Nanobody design against a Paenibacillus larvae class IV aminotransferase

Target sequence: MNRRGKSLQLLKLPRNTPEGLARYKSLHYMNTILGKKEMSQYPWARNAEGLMLTEEGYIAEGLVNNIFFILDGTCHTPSADTGILTGITRRFVMNLAEQAGMNVCEGLYTWHDLLEAEEILITNSIQGIVPIIRLYLPTGECHMVSAGDAGIMTKQLQKMYHQQTGSE

Starting nanobody, numbered sequentially along the chain: QVQLVESGGGLVQAGGSLRLSCGASGTSGTFDYNGWYRQASGKQRELVASIYPKGRTQYADSVKGRFTISRDNAKNTVYLQMNSLKPEDTAVYYCKAAIKENGRSYAYWGQGTQVTVSS

Modelled complex:
């Protein structure tokens, strides 16, 4: 369904790292509201997903999704040390990447790592796998991923995701 | 104004080879990414080969082992060597490029070149 891809908008607002599951749910809801409010300040990013960094400047997760990037045959995703919710869909996509022959690494990554990525994707249980084809700074500066289309490995993962879940 | 122009298409018998070229003009920028796409009659356009800024390549399964993408940065030209061609490779082939100039990248499409593989 989301075959064309989306943009990713870097937000100025850092995410709060919750302590415990109950606080995660409350803080996640509030972070999503505040993040979506900041997104409205960026007219170029109407159809973008927001990305909050940790206070230390590492990428973690989008407002409603996990993030992955592909570089040199390795599929990278932020580790649990960034305070993300490590859900079933994230693990499923990691397994798909391994099945596709990629190394899978969890780590501490920066915005600069996304700028060097060959392919970027986001995922959640509702949208499945969605390519990221543009990156926006709060200034409106735009960086193209590939040539603004979903990459080959992302399309392969989308196909595998659809085949194993029956979704499109 | 930037223009991408494909060349090297034509009619070839199954099992034959063709080399497509795509040159950029009207820019002092450099290629950030190049992709070759194809569109067969009545089908959606599909990405078949990519070359990334640092030179790593990736291929769709349908062409892996038969097609090779390469780039000559000094000439701002990208190539697609197509070997062991099959009738199902018949399509219009399009070059797409991301070109970086003054810190910004923009995407451009070529107009396409026809490849016809006869049995």
């Amino acid at each position: 369904m989301n075959r064309r891809g989306k943009s990713l908008q870097l937000l100025k607002l850092p995410r709060n790292t919750p302590e415990g599951l109950a606080r995660y749910k409350s803080l996640h809801y509030m972070n999503t509201i505040l993040g979506k409010k900041e997104m409205s300040q960026y007219p170029w990013a109407r159809n973008a997903e927001g990305l909050m960094l940790t206070e230390e400047g590492y990428i973690a997760e989008g407002l409603v999704n996990n993030i992955f990037f592909i570089l040199d045959g390795t599929c990278h995703t932020p580790s649990a040390d960034t305070g993300i919710l490590t859900g079933i869909t994230r693990r499923f996509v990691m397994n798909l990447a391994e099945q596709a022959g990629m190394n899978v690494c969890e780590g501490l990554y920066t915005w600069h790592d996304l700028l060097e990525a060959e392919e970027i994707l986001i995922t959640n249980s509702i949208q499945g796998i969605v390519p990221i084809i543009r990156l926006y700074l709060p200034t409106g500066e735009c960086h193209m991923v590939s040539a603004g289309d979903a990459g080959i490995m992302t399309k392969q993962l989308q196909k595998m995701y659809h085949q194993q879940t029956g979704s499109e | 104004q930037v223009q991408l122009v494909e060349s090297g298409g034509g009619l070839v018998q199954a099992g034959g080879s063709l080399r497509l070229s795509c040159g950029a003009s009207g820019t002092s920028g450099t290629f950030d990414y190049n992709g070759w796409y194809r569109q067969a009659s009545g089908k959606q356009r599909e990405l078949v080969a990519s070359i990334y800024p640092k030179g790593r390549t990736q291929y769709a399964d349908s062409v892996k082992g038969r097609f090779t993408i390469s780039r000559d940065n000094a000439k701002n030209t990208v190539y697609l060597q197509m070997n062991s061609l099959k009738p199902e490779d018949t399509a219009v082939y399009y070059c797409k490029a991301a070109i970086k100039e003054n810190g910004r990248s923009y995407a451009y499409w070529g107009q396409g070149t026809q490849v016809t593989v006869s049995s």

All structures and binding changes described here are computed predictions, not measurements.

Candidate 1. Y52L/G103D replaces the binder's Tyr52, a CDR2 residue that rests against target Glu118 and hydrogen-bonds to Glu119, and its Gly103, which makes no stable contact from CDR3. The predicted affinity comes out far behind the baseline, the best design so far and here the starting nanobody. No reliable pose emerges. Leucine cannot supply the hydrogen bond, but either replacement could be responsible.

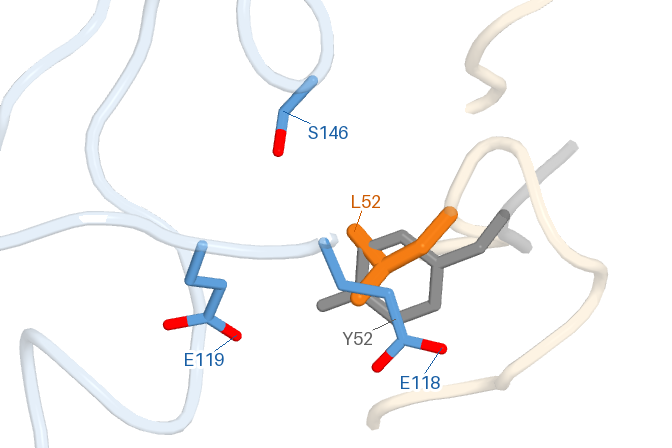
Y52L overlaid on the baseline pose near target Glu118, Glu119 and Ser146, with the old side chain gray, the new one orange and target residues blue. Throughout, dashed lines are the polar contacts of just the one model drawn; the discussion ignores those that don't recur across predictions.

Candidate 2. Y52H/R56N changes Tyr52 along with CDR2's Arg56, which lies against target Asp72 and Glu118 and forms a salt bridge with the latter. With both in place, modelled binding is much weaker than the baseline's, and the pose is uncertain. A shorter ring and a lost positive charge could each loosen the hold on this acidic patch.

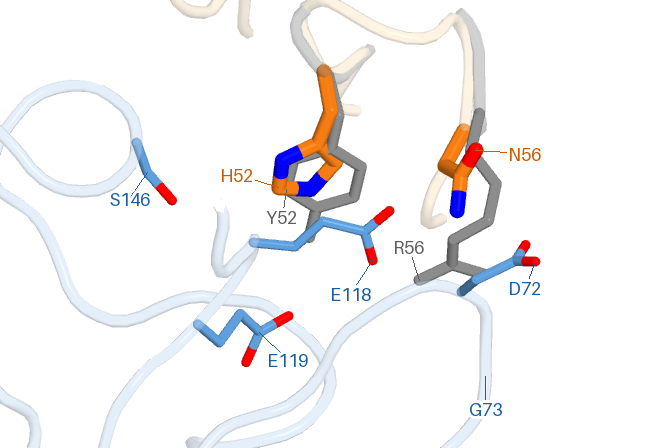
Y52H/R56N overlaid on the baseline pose near target Asp72, Glu118 and Glu119.

Candidate 3. Y52S alone exchanges the ring beside target Glu118 and Glu119 for a small hydroxyl side chain. The model expects sharply diminished binding and finds no dependable pose. A hydroxyl alone is apparently insufficient, probably because serine lacks tyrosine's reach and packing surface.

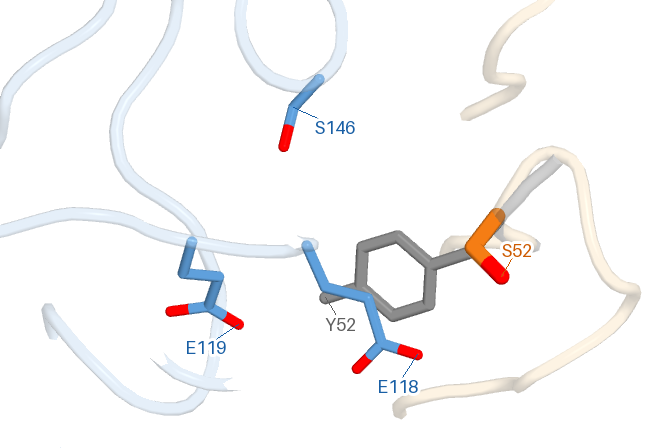
Y52S overlaid on the baseline pose near target Glu118, Glu119 and Ser146.

Candidate 4. Y52K/R56N puts a positive charge at binder position 52, facing target Glu118 and Glu119, and removes the one on Arg56 that pairs with Glu118. Predicted binding is far down on the baseline, with no settled pose. Lysine might suit an acidic surface, but here it does not appear to make up for losing both the ring and the arginine.

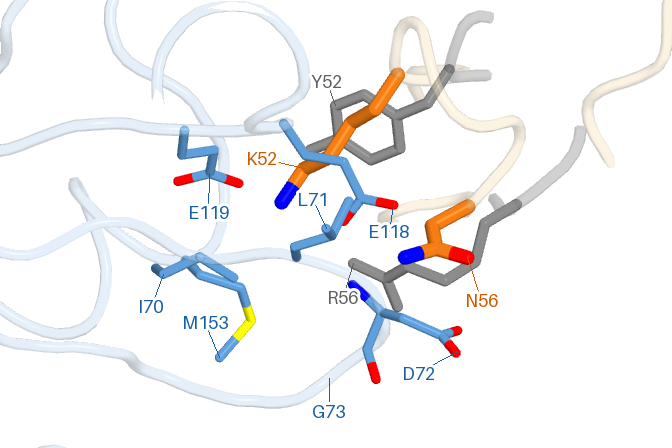
Y52K/R56N overlaid on the baseline pose near target Asp72, Glu118 and Glu119.

Candidate 5. Y52L revisits leucine opposite target Glu118 and Glu119, this time keeping the binder's Gly103. The nanobody is predicted to attach far less firmly and cannot be placed with confidence. This replacement is therefore enough to account for candidate 1, and hydrophobic bulk seems a poor substitute for a ring with a hydrogen-bonding tip.

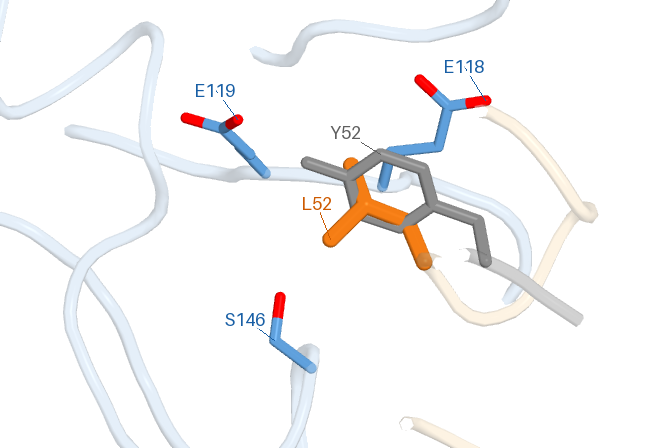
Y52L overlaid on the baseline pose beside target Glu118, Glu119 and Ser146.

Candidate 6. Y33F removes the hydroxyl from CDR1's Tyr33, which lies against target Ser146 and Ala147. The variant ranks below the baseline for predicted binding. Phe33 keeps both contacts, while the binder's Ser105 gains contact with target Met144 and its Lys96 stops packing against target Asp149. The site may prefer a polar ring, although Tyr33 shows no hydrogen bond that would explain the loss.

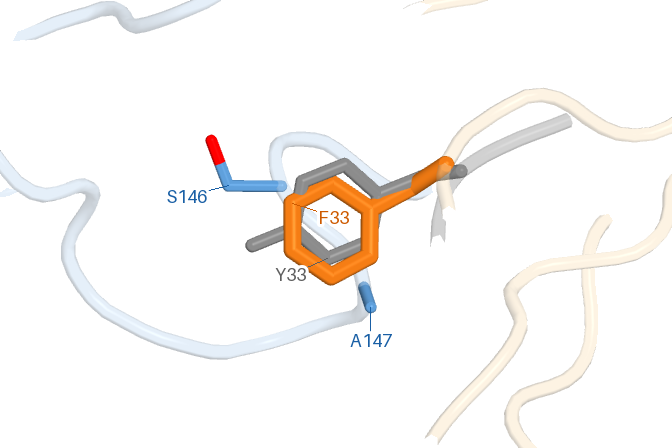
Y33F with target Ser146 and Ala147.

Candidate 7. Y33S/R56W shrinks the binder's ring at target Ser146 and Ala147 and swaps its arginine at Asp72 and Glu118 for a large neutral ring. Computed affinity falls well behind the baseline, and no convincing pose remains. Lost packing at one position and a lost salt bridge at the other are both plausible causes.

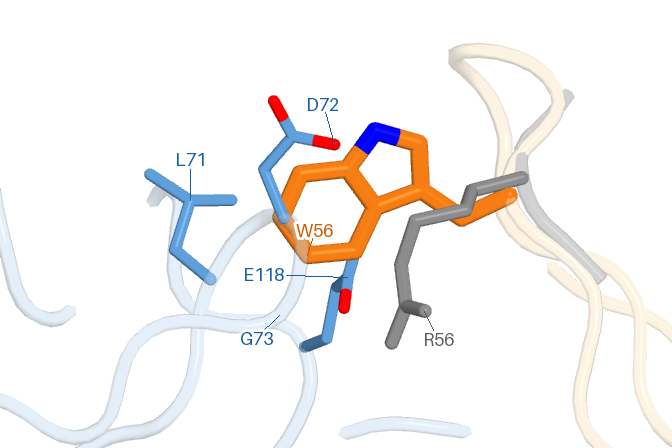
R56W overlaid on the baseline pose near target Asp72, Gly73 and Glu118.

Candidate 8. K54G/N102G removes the side chains of CDR2's Lys54, which forms a salt bridge with target Glu116, and CDR3's Asn102, which has no lasting contact. Predicted binding is much weaker than the baseline's, with the pose unresolved. The missing salt bridge is the obvious suspect, but two new glycines could also make the loops too flexible.

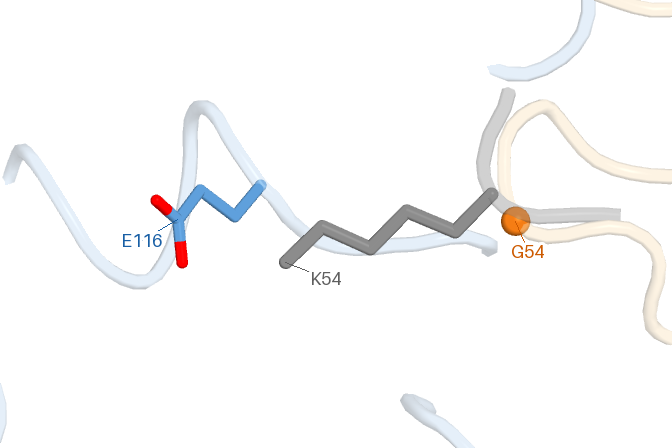
K54G with target Glu116.

Candidate 9. Y52W/G103A enlarges the binder's ring at target Glu118 and Glu119 and adds a methyl group at Gly103, which has no regular partner. The model expects greatly diminished binding and gives no trustworthy pose. Tryptophan's width and differently placed donor may fit the glutamates badly, though the alanine's part is not isolated.

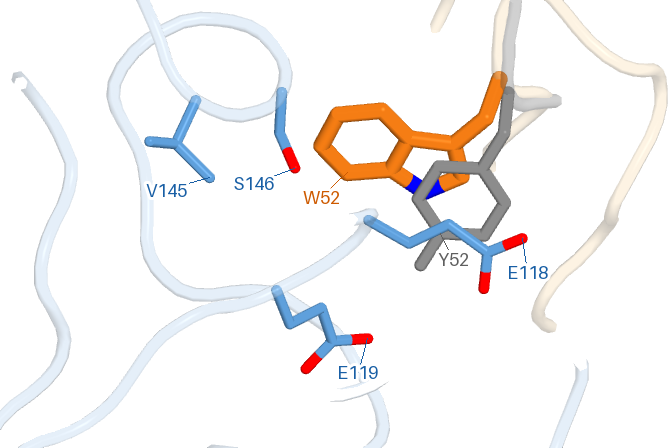
Y52W overlaid on the baseline pose near target Glu118, Glu119, Val145 and Ser146.

Candidate 10. A97W places a large ring at CDR3's Ala97, which only grazes target Ala147. Predicted binding drops steeply from the baseline, and the complex has no well-defined pose. Lost contacts hardly explain this; tryptophan may instead crowd the base of the loop and shift its neighbours.

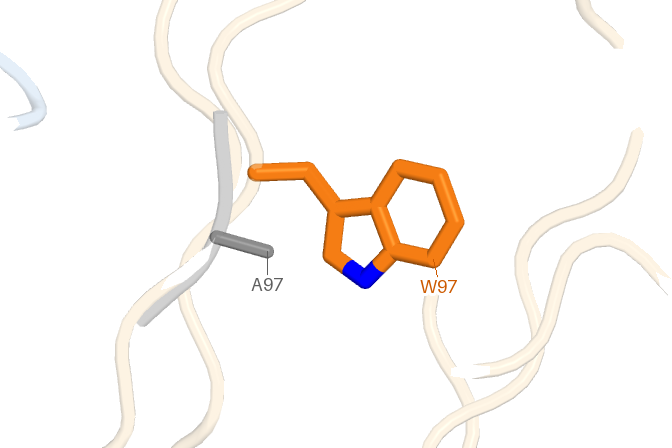
A97W, with no target residue close enough to draw.

Candidate 11. Y33H/K96R changes the binder's Tyr33, beside target Ser146 and Ala147, and its Lys96 in CDR3. The lysine touches target Ala147 and Asp149, hydrogen-bonding to the former's backbone and forming a salt bridge with the latter. The pair is predicted to attach more firmly and becomes the baseline. His33 keeps the old contacts, adds target Glu118 and Val145, and hydrogen-bonds to the Ser146 backbone. Arg96 bonds to the backbone of target Ala147 and Gly148, without the salt bridge in this pose.

Elsewhere, the binder's Tyr52 now also packs against target Glu119, and its Lys100 hydrogen-bonds to target His143. Its Ala98 shifts from target Ala147 to Met144, which its Ala107 leaves. A compact polar ring and a guanidinium with several donors plausibly suit exposed backbone, but neither replacement can be credited separately.

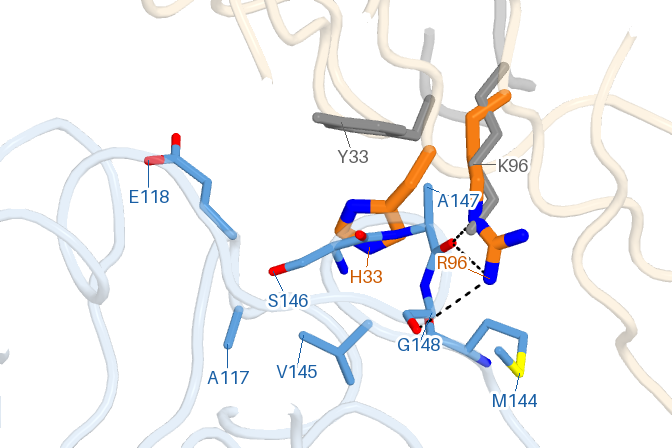
Y33H/K96R with target Glu118, Val145, Ser146, Ala147 and Gly148.

Candidate 12. G103E adds an acidic side chain at the binder's Gly103, which now just brushes target Glu141 and Cys142. The variant ranks above the baseline for predicted binding and is carried forward. Glu103 itself makes no consistent contact. The binder's Arg96, Arg104 and Ala107 gain packing against target Ala147, Glu141 and Met144 respectively, while its Lys100 loses the bond to target His143. The benefit is probably indirect, perhaps through a change in CDR3's shape.

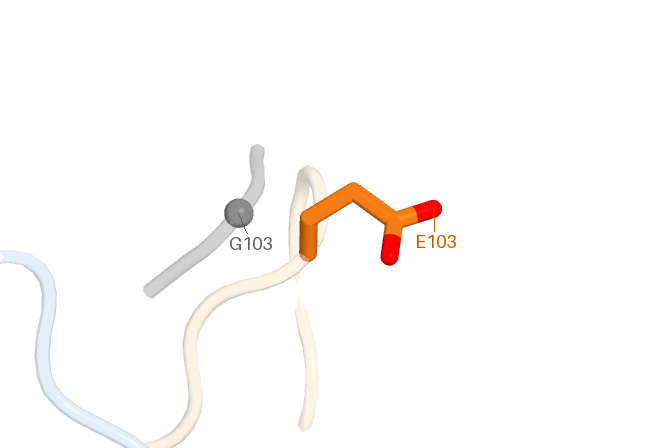
G103E, with the old binder laid onto the new pose and no target residue close enough to draw.

Candidate 13. R56S/R104H replaces two binder arginines: Arg56, which touches target Asp72 and pairs with Glu118, and CDR3's Arg104, which touches and pairs with target Glu141. Predicted affinity comes out behind the baseline. Ser56 hydrogen-bonds to Glu118 but loses Asp72, and His104 still rests on Glu141. Both salt bridges are gone, which probably contributes, though their shares cannot be separated.

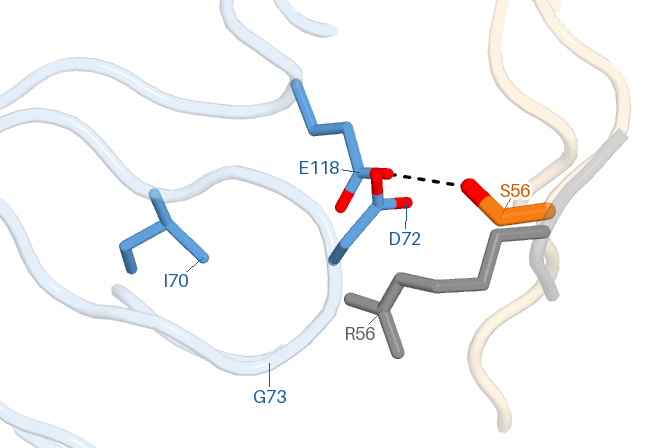
R56S with target Asp72, Gly73 and Glu118.

Candidate 14. Y52N substitutes a short amide for the binder's ring that packs against target Glu118 and Glu119 and hydrogen-bonds to Glu119. Modelled binding is far weaker than the baseline's, and no credible pose is found. As with serine, polarity without tyrosine's length and flat surface seems inadequate.

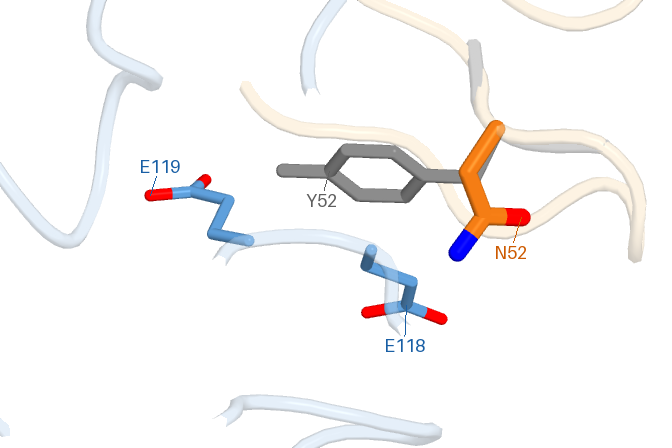
Y52N overlaid on the baseline pose near target Glu118 and Glu119.

Candidate 15. R104S/A107S puts serines in place of the binder's Arg104, paired with target Glu141, and Ala107, which rests on target Met144. The model expects improved binding, and this becomes the baseline. Ser104 touches target Cys142 and hydrogen-bonds to its backbone. Ser107 keeps Met144 and adds bonds to the backbone of target Ala147 and Gly148, while the binder's Arg96 gains packing against Gly148. Small hydroxyl groups close to the main chain appear to outweigh the lost salt bridge, although the serines are only tested together.

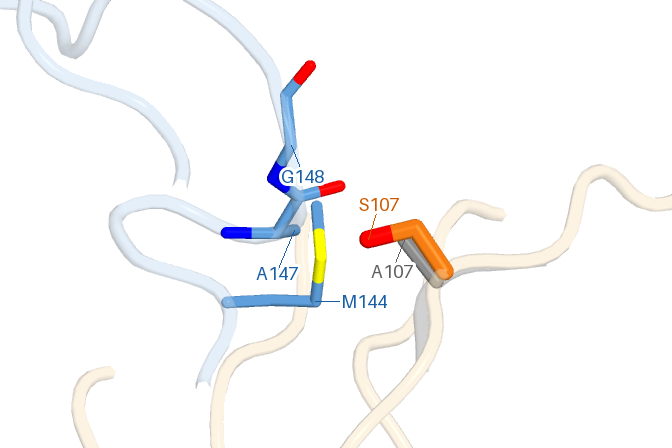
A107S with target Met144, Ala147 and Gly148.

Candidate 16. R96W replaces the binder's Arg96, which in this baseline packs against target Ala147 and Gly148, hydrogen-bonds to the Ala147 backbone and forms a salt bridge with Asp149. Predicted binding is far down, with no reliable pose. Tryptophan lacks the charge and flexibility that lysine and arginine share, and may be too bulky here.

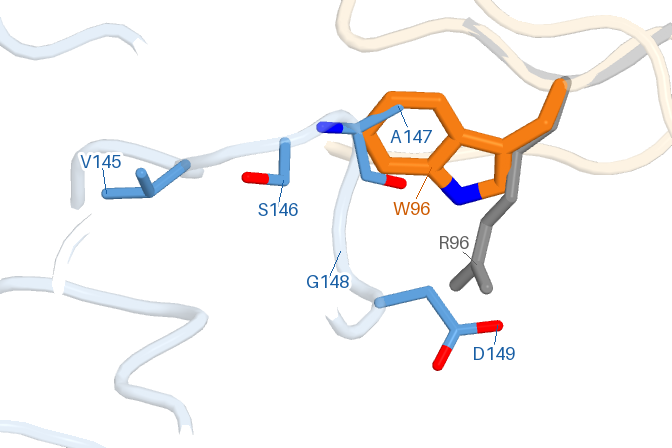
R96W overlaid on the baseline pose near target Ala147, Gly148 and Asp149.

The best design is candidate 15, which carries Y33H/K96R/G103E/R104S/A107S. Its predicted binding is far better than the starting nanobody's, and its modelled interface is confident.

Final sequence: QVQLVESGGGLVQAGGSLRLSCGASGTSGTFDHNGWYRQASGKQRELVASIYPKGRTQYADSVKGRFTISRDNAKNTVYLQMNSLKPEDTAVYYCRAAIKENESSYSYWGQGTQVTVSS

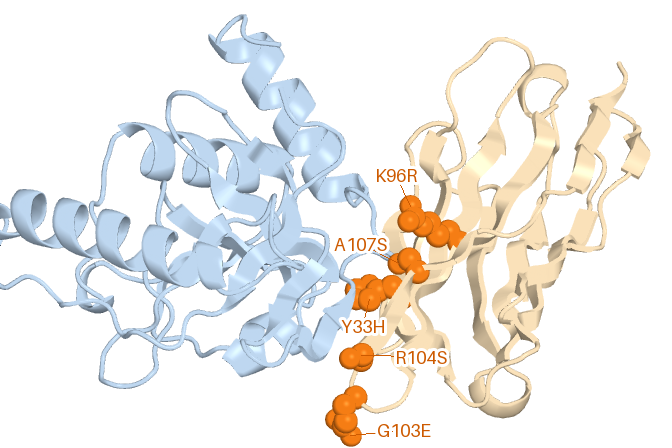
The final complex, with the target pale blue, the binder pale orange and the side chains that differ from the start as orange spheres.

At the target's acidic patch of Asp72, Glu116, Glu118 and Glu119, the predictions favor a tyrosine backed by positive charges. The binder's Tyr52 has the strongest support, since every variant lacking it loses its pose, including three single replacements. Lys54 and Arg56 are also worth keeping, though they are only changed alongside other residues.

Along the target's Cys142 to Asp149 stretch, the predictions favor side chains that hydrogen-bond to backbone: a polar ring such as histidine at binder position 33, a long cation at 96 that can also reach Asp149, and serines at 104 and 107. The binder's Ser105 adds bonds to the backbone of target Cys142 and Met144, and its Ala98 rests on Met144. Its Glu103 is favored despite ending up near the like charge of target Glu141, so that gain is no evidence for an acidic contact there.

Three binder positions that go untested complete the interface: Tyr37 bonds to target Asp149, Leu47 lies against Gly151 and Ile152, and Gln58 against Ile152 and Met153. The predictions argue against replacing the binder's Tyr52, stripping positive charge from CDR2, using phenylalanine at 33, or putting tryptophan at 96 or 97.